User: The target is a STAS/SEC14 domain-containing protein from Labilibaculum.
Target sequence: MNVELIGRIDFKEMSAYCEKISKDNNLPGSLRILEDATLAVFDFDIDKVDQINQIMVSRIAGNRIIIHALLRTEPISTAYGMISEMANTDPRYNAKVFSTWQIAMDWLQSR
Starting nanobody, numbered sequentially along the chain: QVQLQESGGGLVQAGGSLRLSCAASGNDFSRYSYGWYRQAPGKEREFVAAILSDGRAGYADSVKGRFTISRDNAKNTVYLQMNSLKPEDTAVYYCASLNPVYWGQGTQVTVSS

Here is the predicted structure of the unmutated complex.
């Protein structure tokens, strides 16, 4: 599954996206996501990344496993991704930040 | 407004260590998150490490295990401990506040082989 985030992404938009990928019944139980946010600017306090992660994990449907590759090239948006990777405590959700598409794809395929 | 002043840069041999400091003023330091970034000649500025207001830290893959970011809220200061330095770590290192973003002036780190 490939996702592209473009432009200014506020807290409500990010929250809605996280709810969709965690609970949409049309998505598979083993969900691999390449999220390309190389053209995105996150317009919410970086300290709210925990709340975003909590929205993700509290709404994971059934036994869904989510493998989430976060593609980032902008320095500030990379910090948001790194905090998201670090803040995760639920084994059903696995996130990692990458700077190149090929390395992100290789990681997704090996999981 | 917020002012950030880096210090501790210099010339060091490969395998050596340096500790960078970033003194912050003009805000309530304990409420904010901070990061270290670097820019080598002819390259784009890149993320190195970030530390949240609650003390949690994240690192770029290229520096994990070698660099440690920390903060001292009593001194309004952020640190970057850099161990096992390599020539590719040569750059101007910038401190920044995160959301809102304010940049420091930068401090040069040069790692000789």
């Amino acid at each position: 599954m490939n996702v592209e985030l473009i432009g200014r992404i506020d807290f409500k938009e990010m929250s809605a996206y996280c709810e969709k990928i965690s609970k949409d019944n049309n998505l598979p139980g083993s969900l691999r996501i390449l999220e390309d946010a190389t053209l995105a600017v996150f317009d919410f306090d970086i300290d709210k990344v925990d709340q975003i992660n909590q929205i993700m994990v509290s709404r994971i449907a059934g036994n869904r496993i989510i493998i989430h590759a976060l593609l980032r090239t902008e320095p500030i948006s990379t910090a948001y991704g790194m905090i998201s990777e670090m803040a995760n405590t639920d084994p059903r959700y696995n996130a990692k930040v990458f700077s190149t598409w090929q390395i992100a794809m290789d990681w997704l395929q090996s999981r | 407004q917020v002012q950030l002043q880096e210090s501790g840069g210099g010339l060091v041999q490969a395998g050596g260590s340096l500790r960078l400091s970033c003194a912050a003023s003009g805000n309530d330091f304990s409420r904010y998150s901070y990061g270290w970034y670097r820019q080598a000649p002819g390259k784009e500025r890149e993320f190195v490490a970030a530390i949240l207001s609650d003390g949690r830290a994240g690192y770029a893959d290229s520096v994990k295990g070698r660099f440690t970011i920390s903060r001292d809220n009593a001194k309004n200061t952020v640190y970057l401990q850099m161990n096992s330095l390599k020539p590719e770590d040569t750059a101007v290192y910038y401190c920044a506040s995160l959301n809102p973003v304010y940049w420091g002036q930068g401090t040069q780190v040069t790692v000789s082989s």

Expert: All structures here, and all verdicts on whether binding rises, falls or holds, are computed rather than measured.

User: What does L98→A do in the nanobody's CDR3?

Expert: The starting design has no reliable placement on the target, so L98 has no assignable partners. The variant ranks lower. Its placement is also uncertain, so contacts cannot explain the loss.

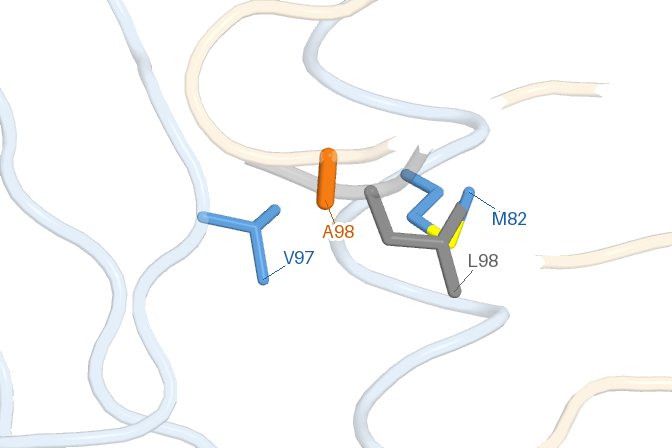
L98→A near target M82 and V97, with the old binder laid onto the new pose; the old side chain is gray, the new one orange and target residues blue. The close-ups each come from a single predicted structure, whose polar contacts are dashed; some don't hold up in repeat predictions, and the text doesn't count them.

User: And L52→N, in CDR2 of the starting design?

Expert: The partners of L52 are likewise unknown. The model makes this variant less likely to bind. A polar amide takes the place of a hydrophobic side chain, but without a trustworthy complex the cause stays open.

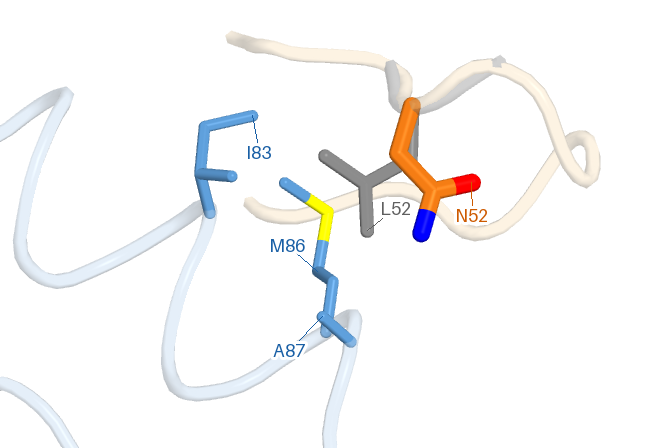
L52→N near target I83, M86 and A87, with the old binder laid onto the new pose.

User: What about A57→T in the same loop?

Expert: A57 has no established contacts. Predicted affinity is essentially unchanged, and the binding mode remains unresolved. The starting design is still the incumbent, the best so far.

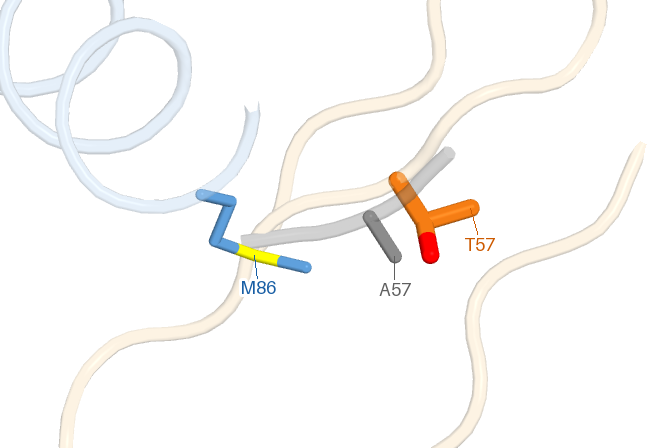
A57→T with target M86.

User: Does Y59→F, which removes a hydroxyl from CDR2, matter?

Expert: Y59 cannot be placed against the target in the incumbent. The variant ranks about level and is not kept. F59 only grazes target M82, which suggests the hydroxyl contributes little here.

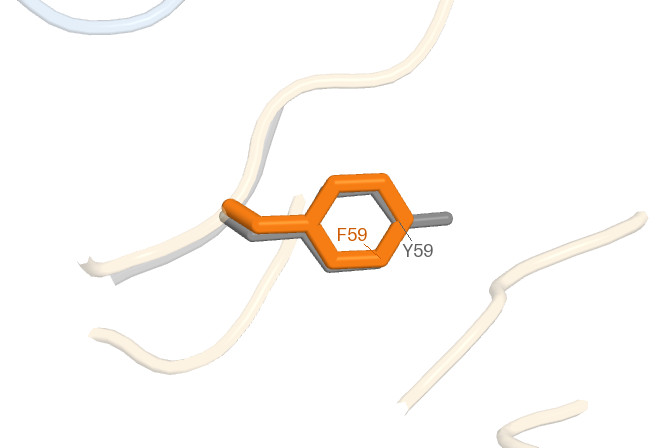
Y59→F, with no target residue close enough to be drawn.

User: How does N99→W in CDR3 fare?

Expert: N99 has no definable partner. The replacement brings a large predicted gain and becomes the incumbent. W99 lies against the target loop at D43, F44 and D45 and hydrogen-bonds to D43. Tryptophan combines a broad ring with an NH donor, and that pairing probably anchors the nanobody on this acidic, partly aromatic loop.

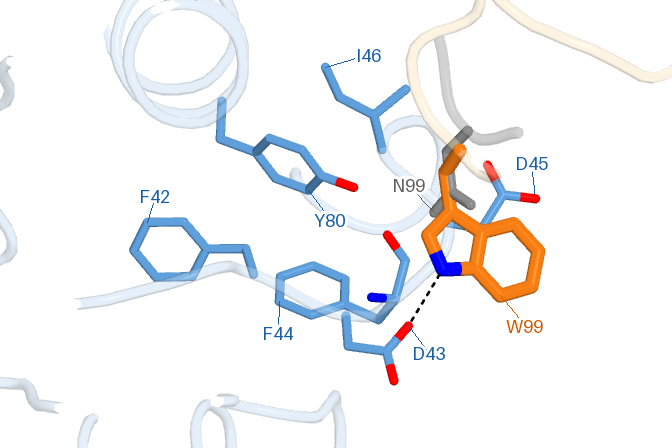
N99→W with target F42, D43, F44, D45, I46 and Y80.

User: With W99 in place, what does S53→T do in CDR2?

Expert: S53 hydrogen-bonds to target D47. Threonine is predicted to stabilize the complex, so this variant is the new incumbent. T53 keeps that bond, adds a backbone hydrogen bond to D47 and rests against it. Binder L52 now reaches D47 too, and framework K64 forms a salt bridge with target E85. The added methyl may steady the loop while preserving the useful hydroxyl.

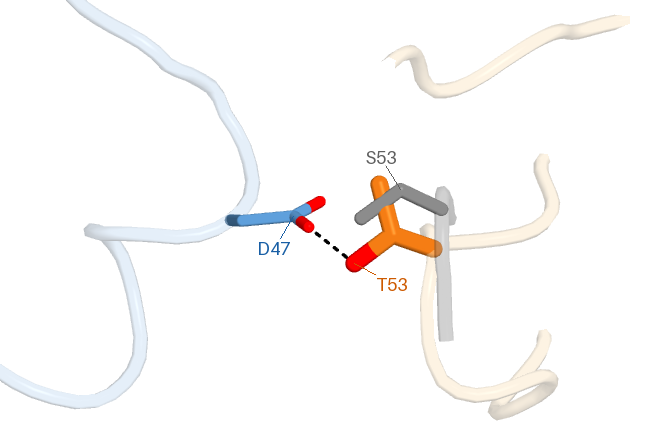
S53→T with target D47.

User: What happens with S33→G in CDR1?

Expert: S33 also hydrogen-bonds to target D47. Predicted affinity decreases sharply. G33 makes no lasting contact, binder Y37 loses its hydrogen bond to the backbone of target P75, and binder L98 leaves target A79. Removing the hydroxyl probably deprives D47 of an important partner, and glycine may also loosen the loop.

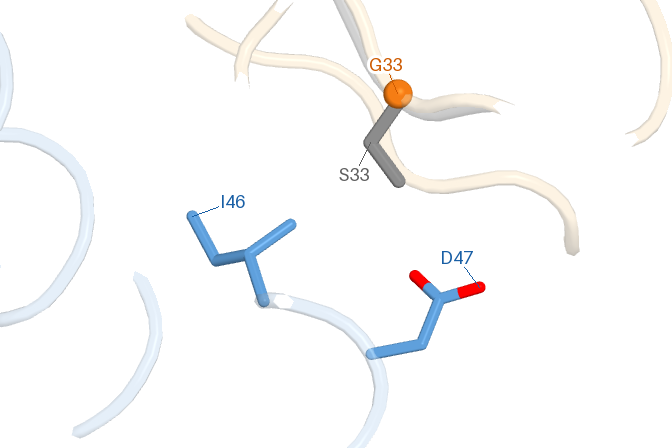
S33→G with target I46 and D47.

User: How does L52→M compare with the incumbent?

Expert: Binder L52 now sits against target I46, D47 and I83. The model sees no real change, so leucine stays. M52 retains D47 and I83 but not I46, while binder D54 comes close to the similarly charged target D50. A flexible hydrophobic side chain of similar size seems an adequate substitute.

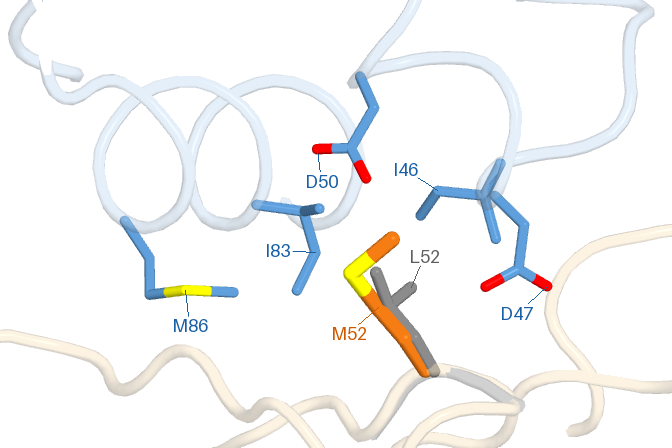
L52→M with target I46, D47, D50, I83 and M86.

User: And a charge there, L52→E?

Expert: This replaces the same leucine, nestled among target I46, D47 and I83. The variant is far less likely to bind, by the model, and no longer has a dependable placement. A carboxylate would be partly buried between isoleucines and next to an aspartate, so the cost of shedding water and charge repulsion are both plausible causes.

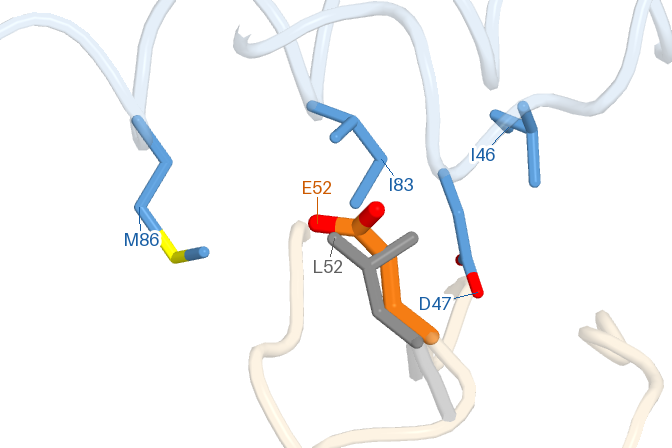
L52→E with target I46, D47, I83 and M86.

User: What about T53→E, one position along?

Expert: T53 leans on target D47 and bonds to it through side chain and backbone. The result is a large predicted loss. Those interactions vanish, E53 puts its negative charge near D47, and binder A50 loses touch with target I83. Trading a hydrogen-bond donor for a repelling acid is the likely problem.

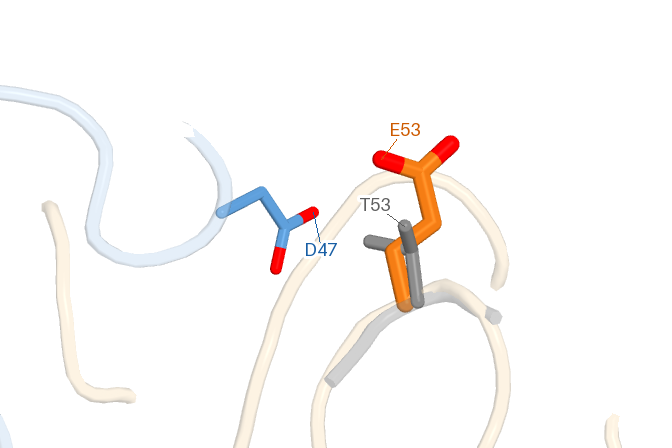
T53→E with target D47.

User: What does W99→E do in CDR3?

Expert: W99 covers target D43, F44 and D45 and hydrogen-bonds to D43. The variant ranks far lower, and the model can no longer position it with confidence. Glutamate lacks the ring and its donor and would face aspartates. Since asparagine also leaves the placement uncertain, losing the ring probably matters in addition to the charge.

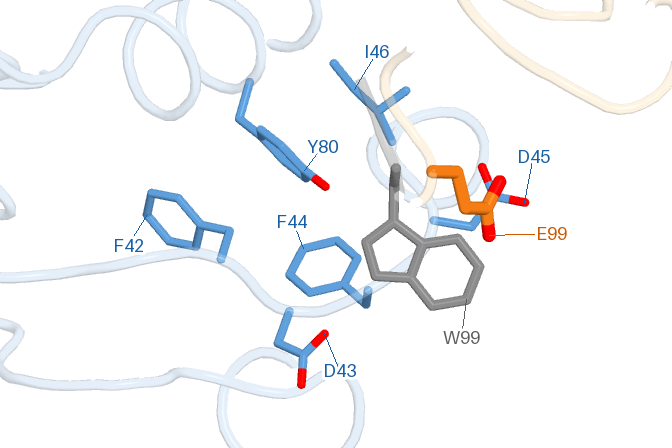
W99→E with target F42, D43, F44, D45, I46 and Y80, the variant laid onto the earlier design's pose.

User: How does Y59→P fare?

Expert: In the incumbent, binder Y59 only brushes target M82. Proline is predicted to destabilize the complex. P59 still skims M82, but binder Y37 loses its bond to the target P75 backbone, binder A50 leaves target I83, and binder L52 leaves target D47. The effect looks indirect, perhaps through an altered shape of the CDR2 region.

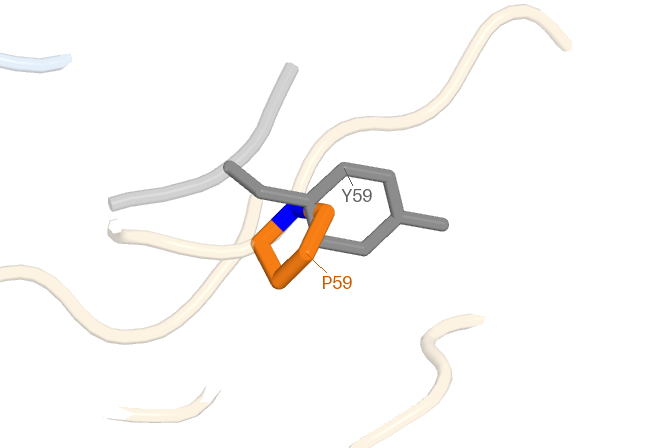
Y59→P, with no target residue close enough to be drawn.

User: And Y59→V?

Expert: Again the tyrosine has just a glancing contact with target M82. Predicted affinity decreases. V59 keeps that contact, yet binder A50, L52 and R56 lose their contacts with target I83, D47 and M86, respectively. Phenylalanine is neutral in the starting design, while proline and valine both cost something here, so an aromatic ring may support the neighboring binder residues.

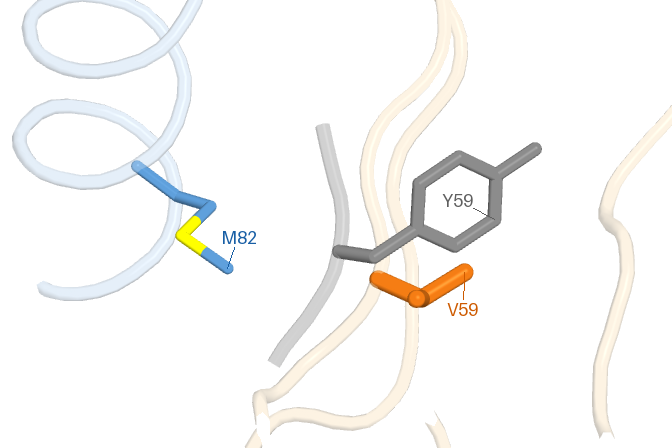
Y59→V with target M82.

User: What comes of S33→N in CDR1?

Expert: The serine supplies a hydrogen bond to target D47. The model predicts a large loss. N33 still bonds to D47 and also touches target I46, and binder R45 gains contact with target P75. However, binder Y37 loses its bond to the P75 backbone, while binder A50 and L52 come away from target I83 and I46. The larger amide apparently keeps its own bond at the expense of the surrounding fit.

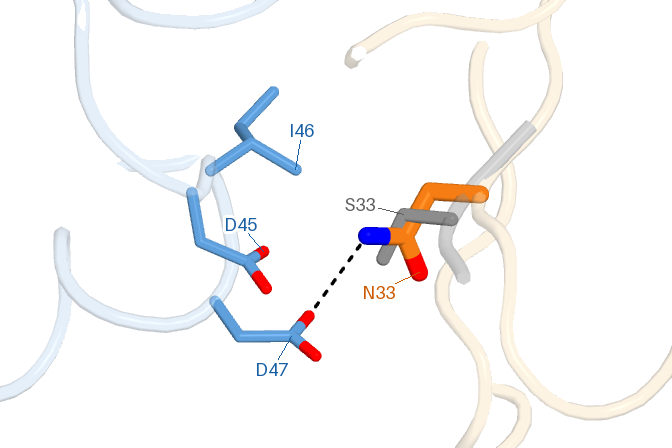
S33→N with target D45, I46 and D47.

User: What does L98→S do in CDR3?

Expert: Binder L98 now lies against target I46 and A79. The variant ranks higher and becomes the incumbent. S98 touches only I46, and binder Y37 gives up its bond to the target P75 backbone, so the contacts do not explain the gain. Smaller size alone is a doubtful explanation, because alanine ranks lower than leucine, although that comparison is in the starting design, without W99 and T53.

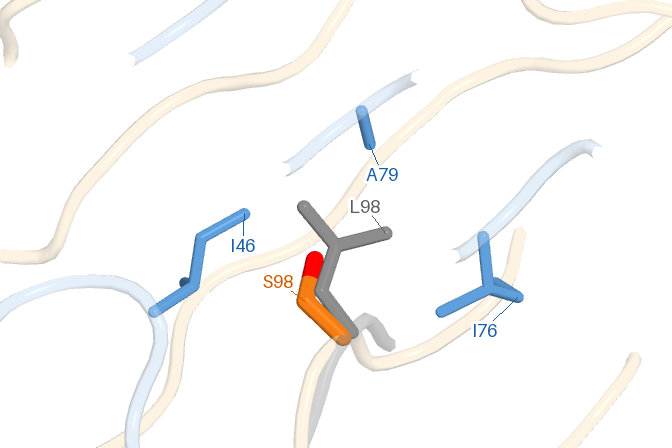
L98→S with target I46, I76 and A79.

User: With S98 carried forward, what about L52→F?

Expert: Binder L52 still meets target I46, D47 and I83. Phenylalanine is predicted to destabilize the complex strongly. F52 touches I46, I83 and M86 but not D47. Binder T53 loses its backbone bond to D47, and binder A50 leaves I83, though binder D61 does move away from the like charge of target E85. The rigid ring is probably too bulky for a space that accepts leucine or methionine, pushing CDR2 out of position.

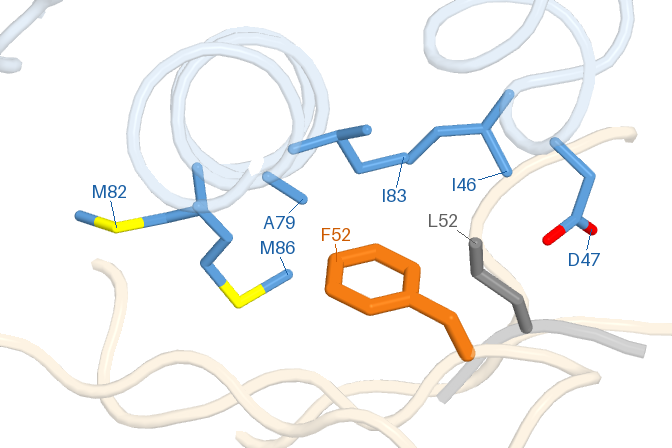
L52→F with target I46, D47, A79, M82, I83 and M86.

User: How does S33→H fare?

Expert: S33 retains its hydrogen bond to target D47 in the incumbent. With histidine, the nanobody is much less likely to bind, by the model, and its placement becomes uncertain. The ring may crowd the space beside D47. Taken with glycine and asparagine, this suggests the position needs both hydrogen bonding and very little bulk.

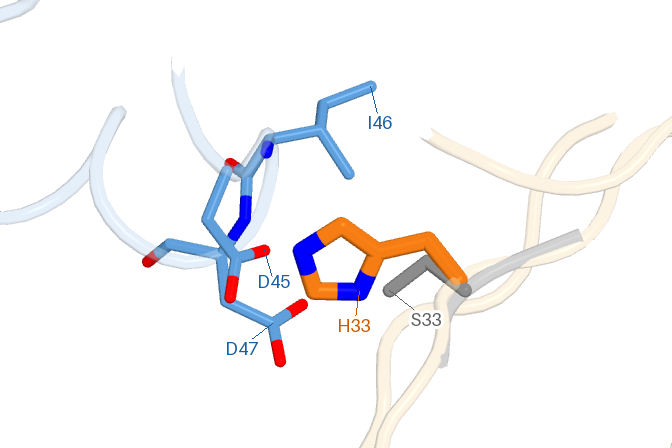
S33→H with target D45, I46 and D47, the variant laid onto the earlier design's pose.

User: Which design comes out best overall?

Expert: The one carrying S53→T/L98→S/N99→W. It ranks far higher than the start and has a confidently predicted interface.
Final sequence: QVQLQESGGGLVQAGGSLRLSCAASGNDFSRYSYGWYRQAPGKEREFVAAILTDGRAGYADSVKGRFTISRDNAKNTVYLQMNSLKPEDTAVYYCASSWPVYWGQGTQVTVSS

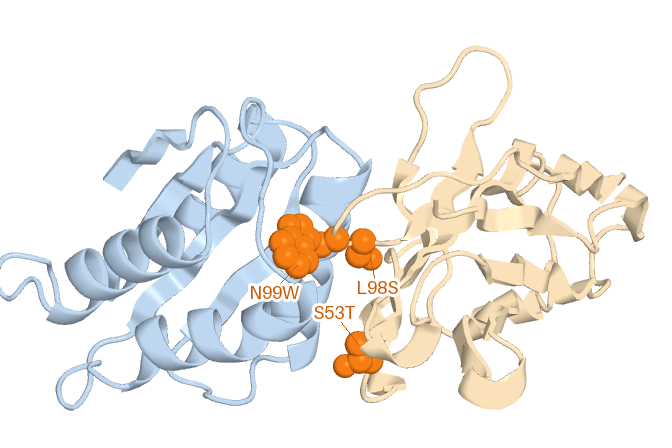
The whole final complex, with the target pale blue, the binder pale orange and side chains that differ from the start as orange spheres.

User: What does this target want from a binder?

Expert: The predictions favor a large aromatic side chain with a donor, binder W99, over the target's D43, F44 and D45 loop. Around target D47, they favor compact hydroxyl residues, serine at binder position 33 and threonine at 53. Position 52 suits a medium-sized, non-aromatic hydrophobic residue, with leucine reaching target I46, D47 and I83 and methionine doing about as well. Serine is preferred over leucine at 98 for unclear reasons, and an aromatic at 59 seems to help indirectly.

The modelled interface also uses binder Y37, R45, F47, V101 and W103 to cover the target helix at P75, I76, T78, A79 and M82, with binder A50 against target I83. Binder R56, K64 and D61 form salt bridges with target D50, E85 and K96, respectively. None of these binder positions is varied, so their individual worth is unknown.

The predictions disfavor glutamate at binder positions 52, 53 and 99, all of which face target aspartates. They also argue against asparagine or phenylalanine at 52, proline or valine at 59, and either removing or enlarging the side chain at 33.